The binder covered a patch of a Rhodococcus DUF3562 domain-containing protein made of two helical stretches and the loop between them. Hydrophobic side chains lay together there, with arginines at their edge.

Target sequence: MDSSTEDLAIAWAVHHLRGQFPGVSPDLVESLVAEVHARYDNCKIRDFVPLFVERRAREQLHKGLGGTVFQA

Starting minibinder, 91 residues: PSAEEYREYLMNYADRLAERLYKRFEAKGIDYSKEEVEAAIYSAVMEFPHGVSNRKVLAELERKAKRGEAPIYKYLANELKEIVEEEEANN

This is the structural model for those sequences.
Amino acid sequence: MDSSTEDLAIAWAVHHLRGQFPGVSPDLVESLVAEVHARYDNCKIRDFVPLFVERRAREQLHKGLGGTVFQA
Amino acid sequence: PSAEEYREYLMNYADRLAERLYKRFEAKGIDYSKEEVEAAIYSAVMEFPHGVSNRKVLAELERKAKRGEAPIYKYLANELKEIVEEEEANN
Repeated sequence: MDSSTEDLAIAWAVHHLRGQFPGVSPDLVESLVAEVHARYDNCKIRDFVPLFVERRAREQLHKGLGGTVFQA
Repeated sequence: PSAEEYREYLMNYADRLAERLYKRFEAKGIDYSKEEVEAAIYSAVMEFPHGVSNRKVLAELERKAKRGEAPIYKYLANELKEIVEEEEANN
């Protein structure tokens, strides 16, 4: 998957999660997705990275991260 | 099942298998990240349009290793082979 296609898929994941979690700050959703996405920077096999990112970010949003607000 | 339901089933299967294989890597000091294991396992599991099993995934990992697609596939195949052999011996 080329990087521009991956970036578009990540943007879609942010858009989808913002809609699924309207009670969470849109900027916090974007920051979480970026943080999860960065976990995959060293993976050479990238075909499913956007799928992982959305799934893992959704898991964290469901948990509420223990009541902790996302911080930079 | 619908195509969406089957795809979710495969993703859940891949998640559980990747977690199990990653724990074995940690225990044996095999130096790949959880994310690298996930990526490789999804690449093998998501190719099964009509059902999945550990033996089918093992065969696919062995094929990818033989083709030299990435070094991680040989290590994953070795660990999954042990799991399959343990399951068959204990069931």

On the target, the patch included Tyr40, loop residues Cys43, Ile45 and Phe48, and then Leu51, Phe52, Arg55 and Arg56 along a helix. All structures and outcomes described here were computed, not measured. Each variant carried one change to the binder and was compared with the parent, the best design up to that point.

## E36W

Binder Glu36, in helix 2, packed against target Cys43. Following E36W, predicted binding was reduced. The tryptophan reached target Lys44 and Ile45 as well, but binder Asn12 lost its hydrogen bond to target Arg55. The bulky ring may have shifted the binder, showing that extra local contact can come at a cost elsewhere.

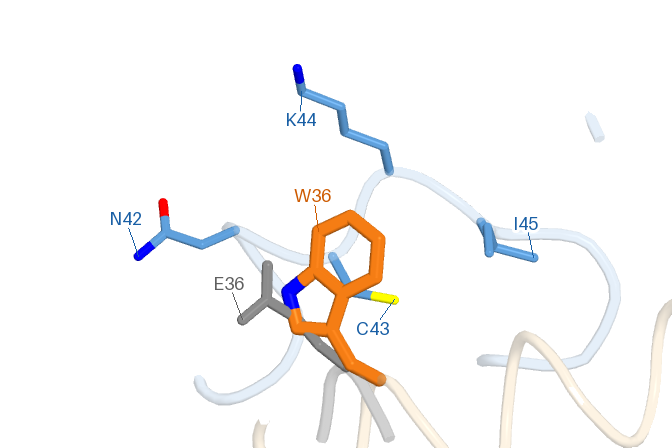
E36W beside target Asn42, Cys43, Lys44 and Ile45, with the old side chain gray, the new one orange and target residues blue. In every panel, a dashed line is a polar contact in that particular model; some don't hold up in repeat predictions, and the text doesn't count them.

## E35R

Binder Glu35, also in helix 2, lay against target Arg39 and Tyr40. E35R was strongly unfavorable for predicted binding. The variant could not be placed reliably on the target, plausibly because the new positive charge was repelled by target Arg39.

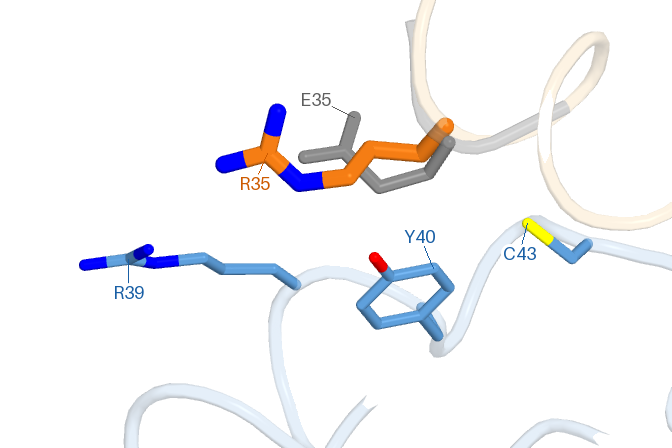
E35R near target Arg39, Tyr40 and Cys43.

## Y42W

Binder Tyr42 rested on the target's hydrophobic Phe48, Leu51 and Phe52. In the models, Y42W was a regression from the parent. Tryptophan touched the same three residues, and binder Ala70 gained contact with target Ile45, so the contacts did not explain the decline.

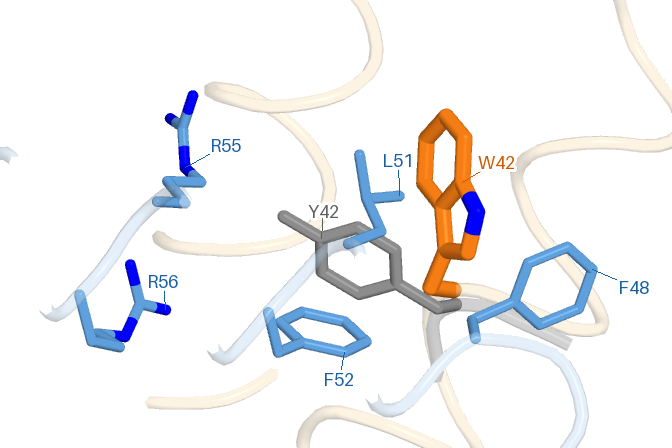
Y42W with target Phe48, Leu51, Phe52, Arg55 and Arg56.

## M11K

Binder Met11, in helix 1, packed against target Leu51 and Arg55. Following M11K, computed binding fell sharply. No dependable arrangement of the complex emerged. Lysine probably brought an unwelcome positive charge close to target Arg55.

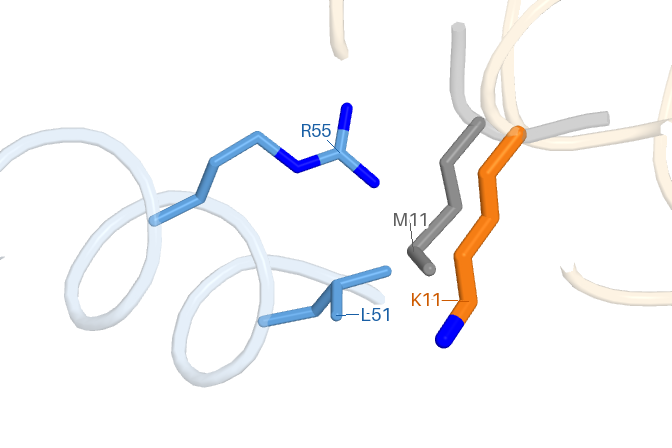
M11K beside target Leu51 and Arg55.

## M11E

The same methionine, lying on target Leu51 and Arg55, was next replaced by glutamate. M11E was roughly neutral for predicted binding, and the parent was retained.

Glutamate only grazed those two residues. Binder Glu8 and Asn12 lost their bonds to target Arg55, and binder Asp15 its salt bridge to target Arg56. In exchange, binder Tyr42 hydrogen-bonded to target Arg55 and binder Ala70 met target Ile45. Comparison with lysine suggested that the sign of the charge mattered more here than methionine's packing.

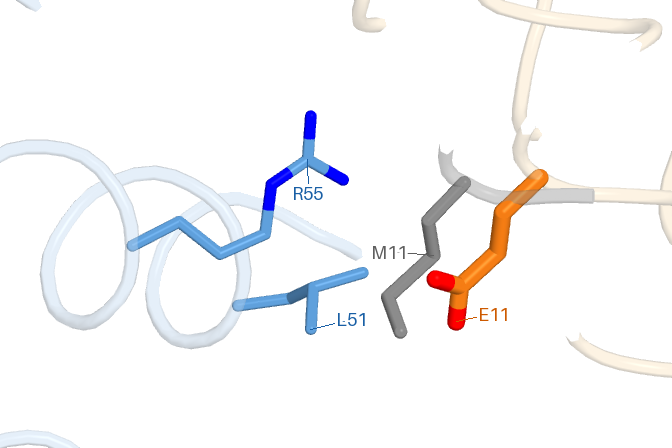
M11E beside target Leu51 and Arg55.

## D15N

Binder Asp15, in helix 1, formed salt bridges with target Arg55 and Arg56, although it also sat near the like-charged target Glu59. D15N was a large computed regression from the parent. The binder's placement became uncertain. Asparagine is about the size of aspartate but uncharged, so the negative charge was probably what counted.

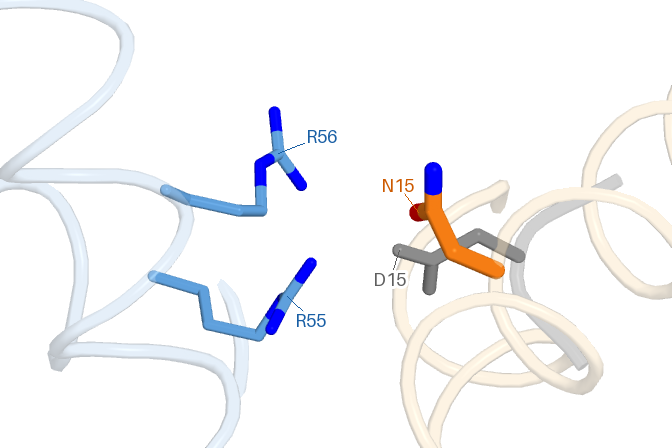
D15N facing target Arg55 and Arg56.

## A39Y

Binder Ala39, in helix 2, touched target Ile45 and Phe52. Following A39Y, predicted binding was greatly reduced. The modelling found no convincing complex, perhaps because a rigid ring with a polar tip could not fit between these hydrophobic residues.

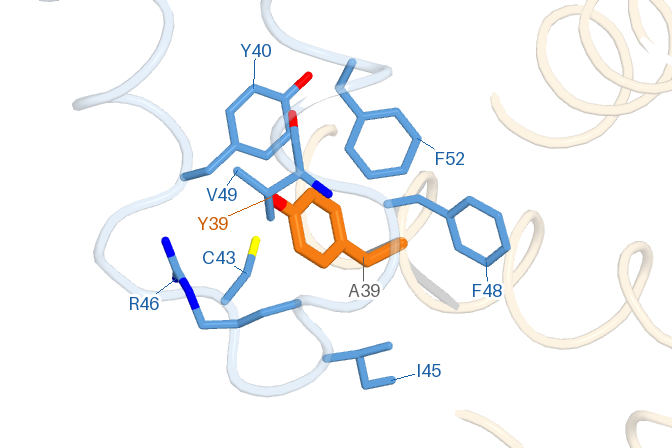
A39Y laid onto the parent's pose, among target Tyr40, Cys43, Ile45, Arg46, Phe48, Val49 and Phe52.

## A39R

The alanine facing target Ile45 and Phe52 was then changed to arginine. A39R was highly unfavorable for modelled binding. Again the position of the binder was unreliable. Burying a long, charged side chain among nonpolar groups is costly, which likely applied here.

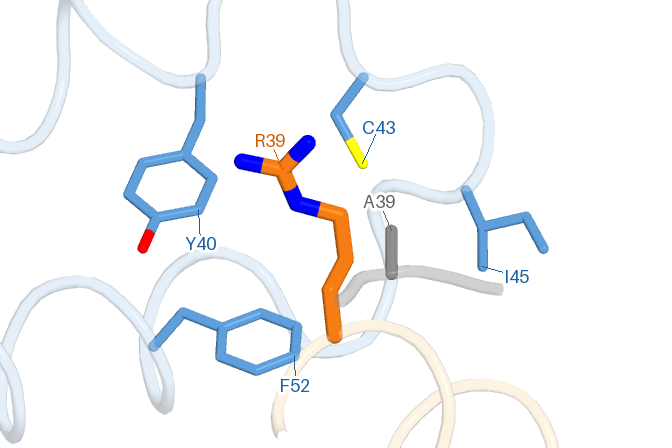
A39R among target Tyr40, Cys43, Ile45 and Phe52.

## D15W

Binder Asp15, the partner of target Arg55 and Arg56, was exchanged for tryptophan. The prediction put D15W far behind the parent, with no trustworthy bound structure. Tryptophan can stack against arginine, but like asparagine it apparently could not replace the salt bridges.

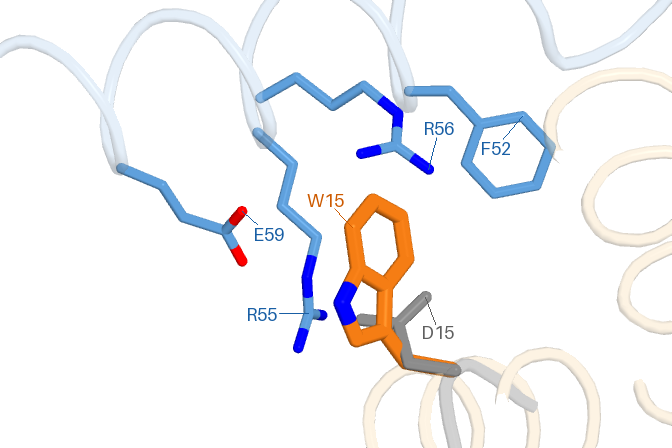
D15W near target Phe52, Arg55, Arg56 and Glu59.

## A40S

Binder Ala40, in helix 2, only brushed target Ile45. Following A40S, computed binding was reduced. Serine made the same marginal contact, leaving the cause unclear, though its lower helix propensity may have contributed.

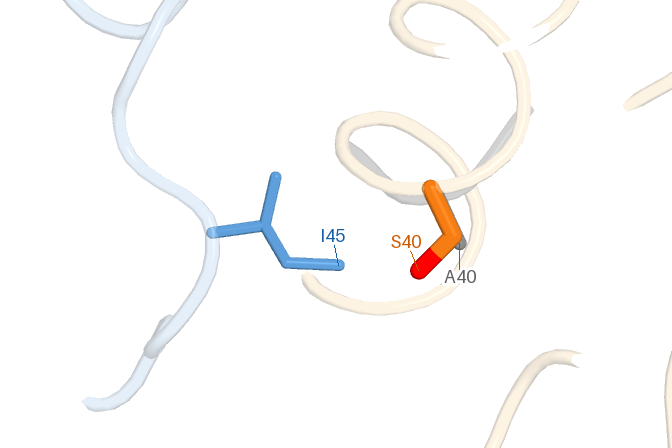
A40S beside target Ile45.

## M46F

Binder Met46, farther along helix 2, packed against target Phe48. M46F was favorable for predicted binding, and this variant became the parent.

Phenylalanine kept the same partner, and may have offered its ring a flatter, less flexible surface. Other contacts shifted too, so that explanation remained tentative. Binder Tyr42 gained a hydrogen bond to target Arg55 and binder Ala70 reached target Ile45, while binder Glu8, Met11 and Asn12 lost their interactions with target Arg55.

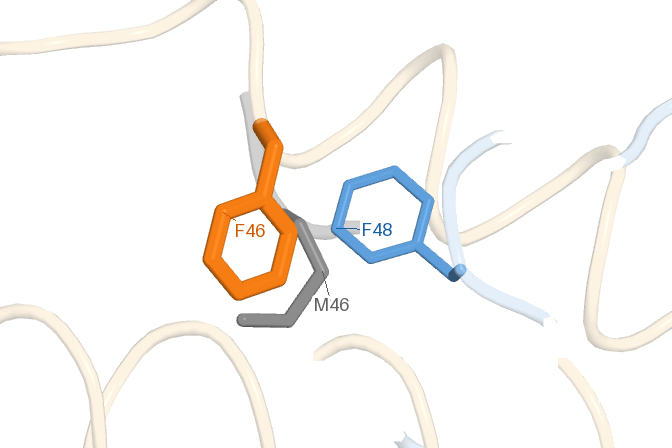
M46F against target Phe48.

## S43F

Binder Ser43, in helix 2, made only slight contact with target Ile45 and Phe48. S43F was a steep predicted regression from the new parent. No credible docking was obtained. Although its neighbors were hydrophobic, the position may have lacked room for a ring.

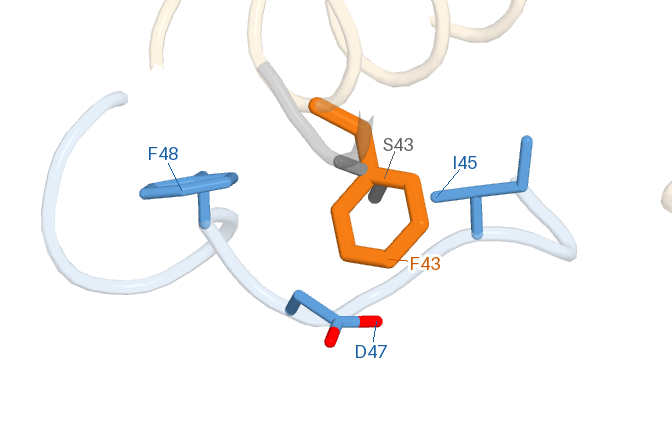
S43F near target Ile45, Asp47 and Phe48.

## A39N

In the parent carrying M46F, binder Ala39 packed against target Ile45. Following A39N, modelled binding dropped markedly. The complex was again poorly defined. Asparagine is much smaller than tyrosine or arginine, which suggested that polarity was a problem here regardless of bulk.

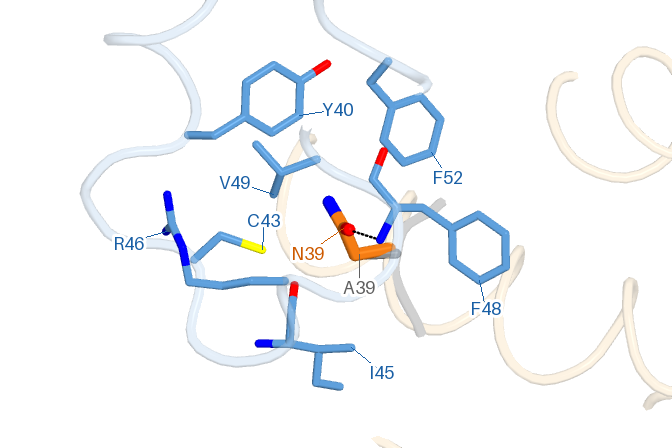
A39N among target Tyr40, Cys43, Ile45, Arg46, Phe48, Val49 and Phe52.

## A39L

Binder Ala39, with its contact to target Ile45, was next replaced by leucine. A39L was favorable for computed binding and was carried forward alongside M46F.

Leucine packed against target Tyr40, Cys43, Ile45, Phe48, Val49 and Phe52, apparently filling a hydrophobic pocket that alanine had left partly empty. It resembles asparagine in size and shape but has no polar group to bury. Several setbacks at one position therefore need not mean that the original residue is the best choice.

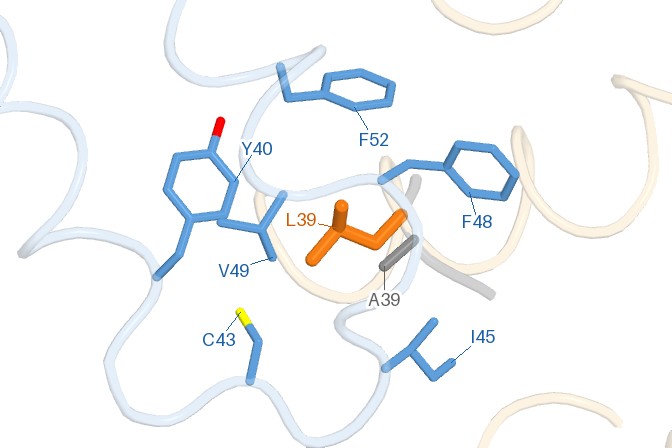
A39L among target Tyr40, Cys43, Ile45, Phe48, Val49 and Phe52.

## E36N

In this parent, binder Glu36 packed against target Cys43 and hydrogen-bonded to the backbone of target Lys44 and Ile45. E36N was predicted to bring essentially no change from the parent, and was not kept. The shorter asparagine still touched target Cys43 but lost the backbone bonds. A new hydrogen bond from binder Glu38 to target Tyr40 may have compensated.

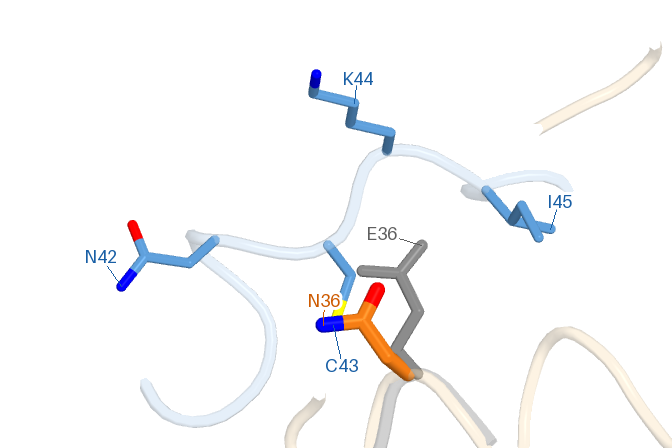
E36N beside target Asn42, Cys43, Lys44 and Ile45.

## S43M

Binder Ser43, just within reach of target Ile45 and Phe48, was changed to methionine. Following S43M, predicted binding was greatly reduced. Methionine packed against both residues and target Asp47, so the added contact did not translate into a better design. As with phenylalanine, crowding was a possible cause.

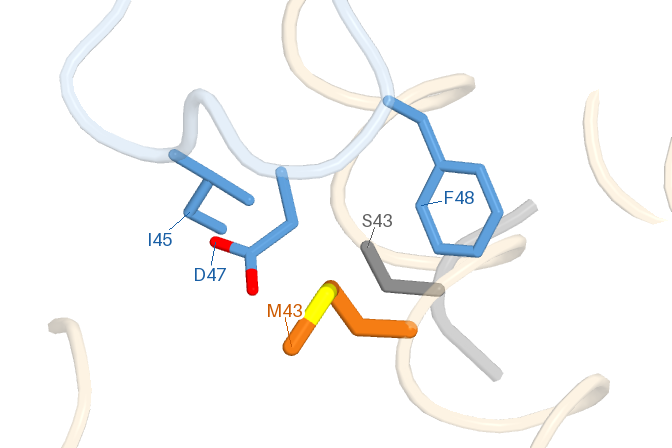
S43M near target Ile45, Asp47 and Phe48.

## The resulting design

The best design combined M46F and A39L and was predicted to bind far better than the start. Its interface was confidently modelled, with binder Glu8, Met11 and Asn12 again engaging target Arg55.

Final sequence: PSAEEYREYLMNYADRLAERLYKRFEAKGIDYSKEEVELAIYSAVFEFPHGVSNRKVLAELERKAKRGEAPIYKYLANELKEIVEEEEANN

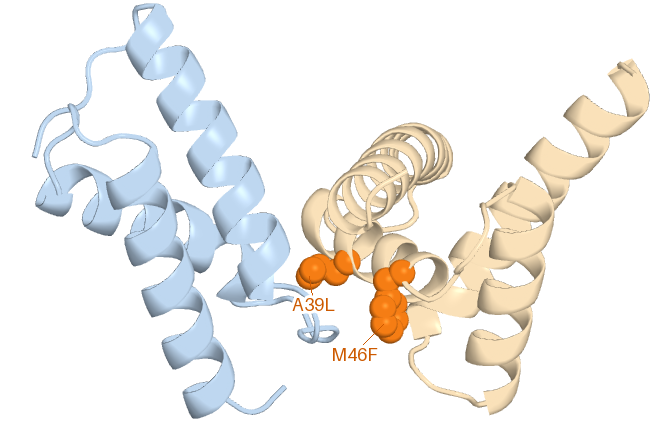
The final complex, with the target pale blue, the binder pale orange and the side chains that differ from the start as orange spheres.

Against this target, the predictions favored a hydrophobic center on binder helix 2: leucine at position 39 in the pocket between target Ile45 and Phe52, tyrosine rather than tryptophan at 42, and phenylalanine at 46 against target Phe48. Beside that center, they favored a negative charge at binder position 15, paired with target Arg55 and Arg56. Binder position 11 accepted methionine or glutamate, and position 36 glutamate or asparagine.

The predictions disfavored positive charge at binder positions 11 and 35, near the target's arginines, and polar or charged side chains at 39. They also argued against removing the charge at 15, placing serine at 40, or adding bulk at 36 and 43.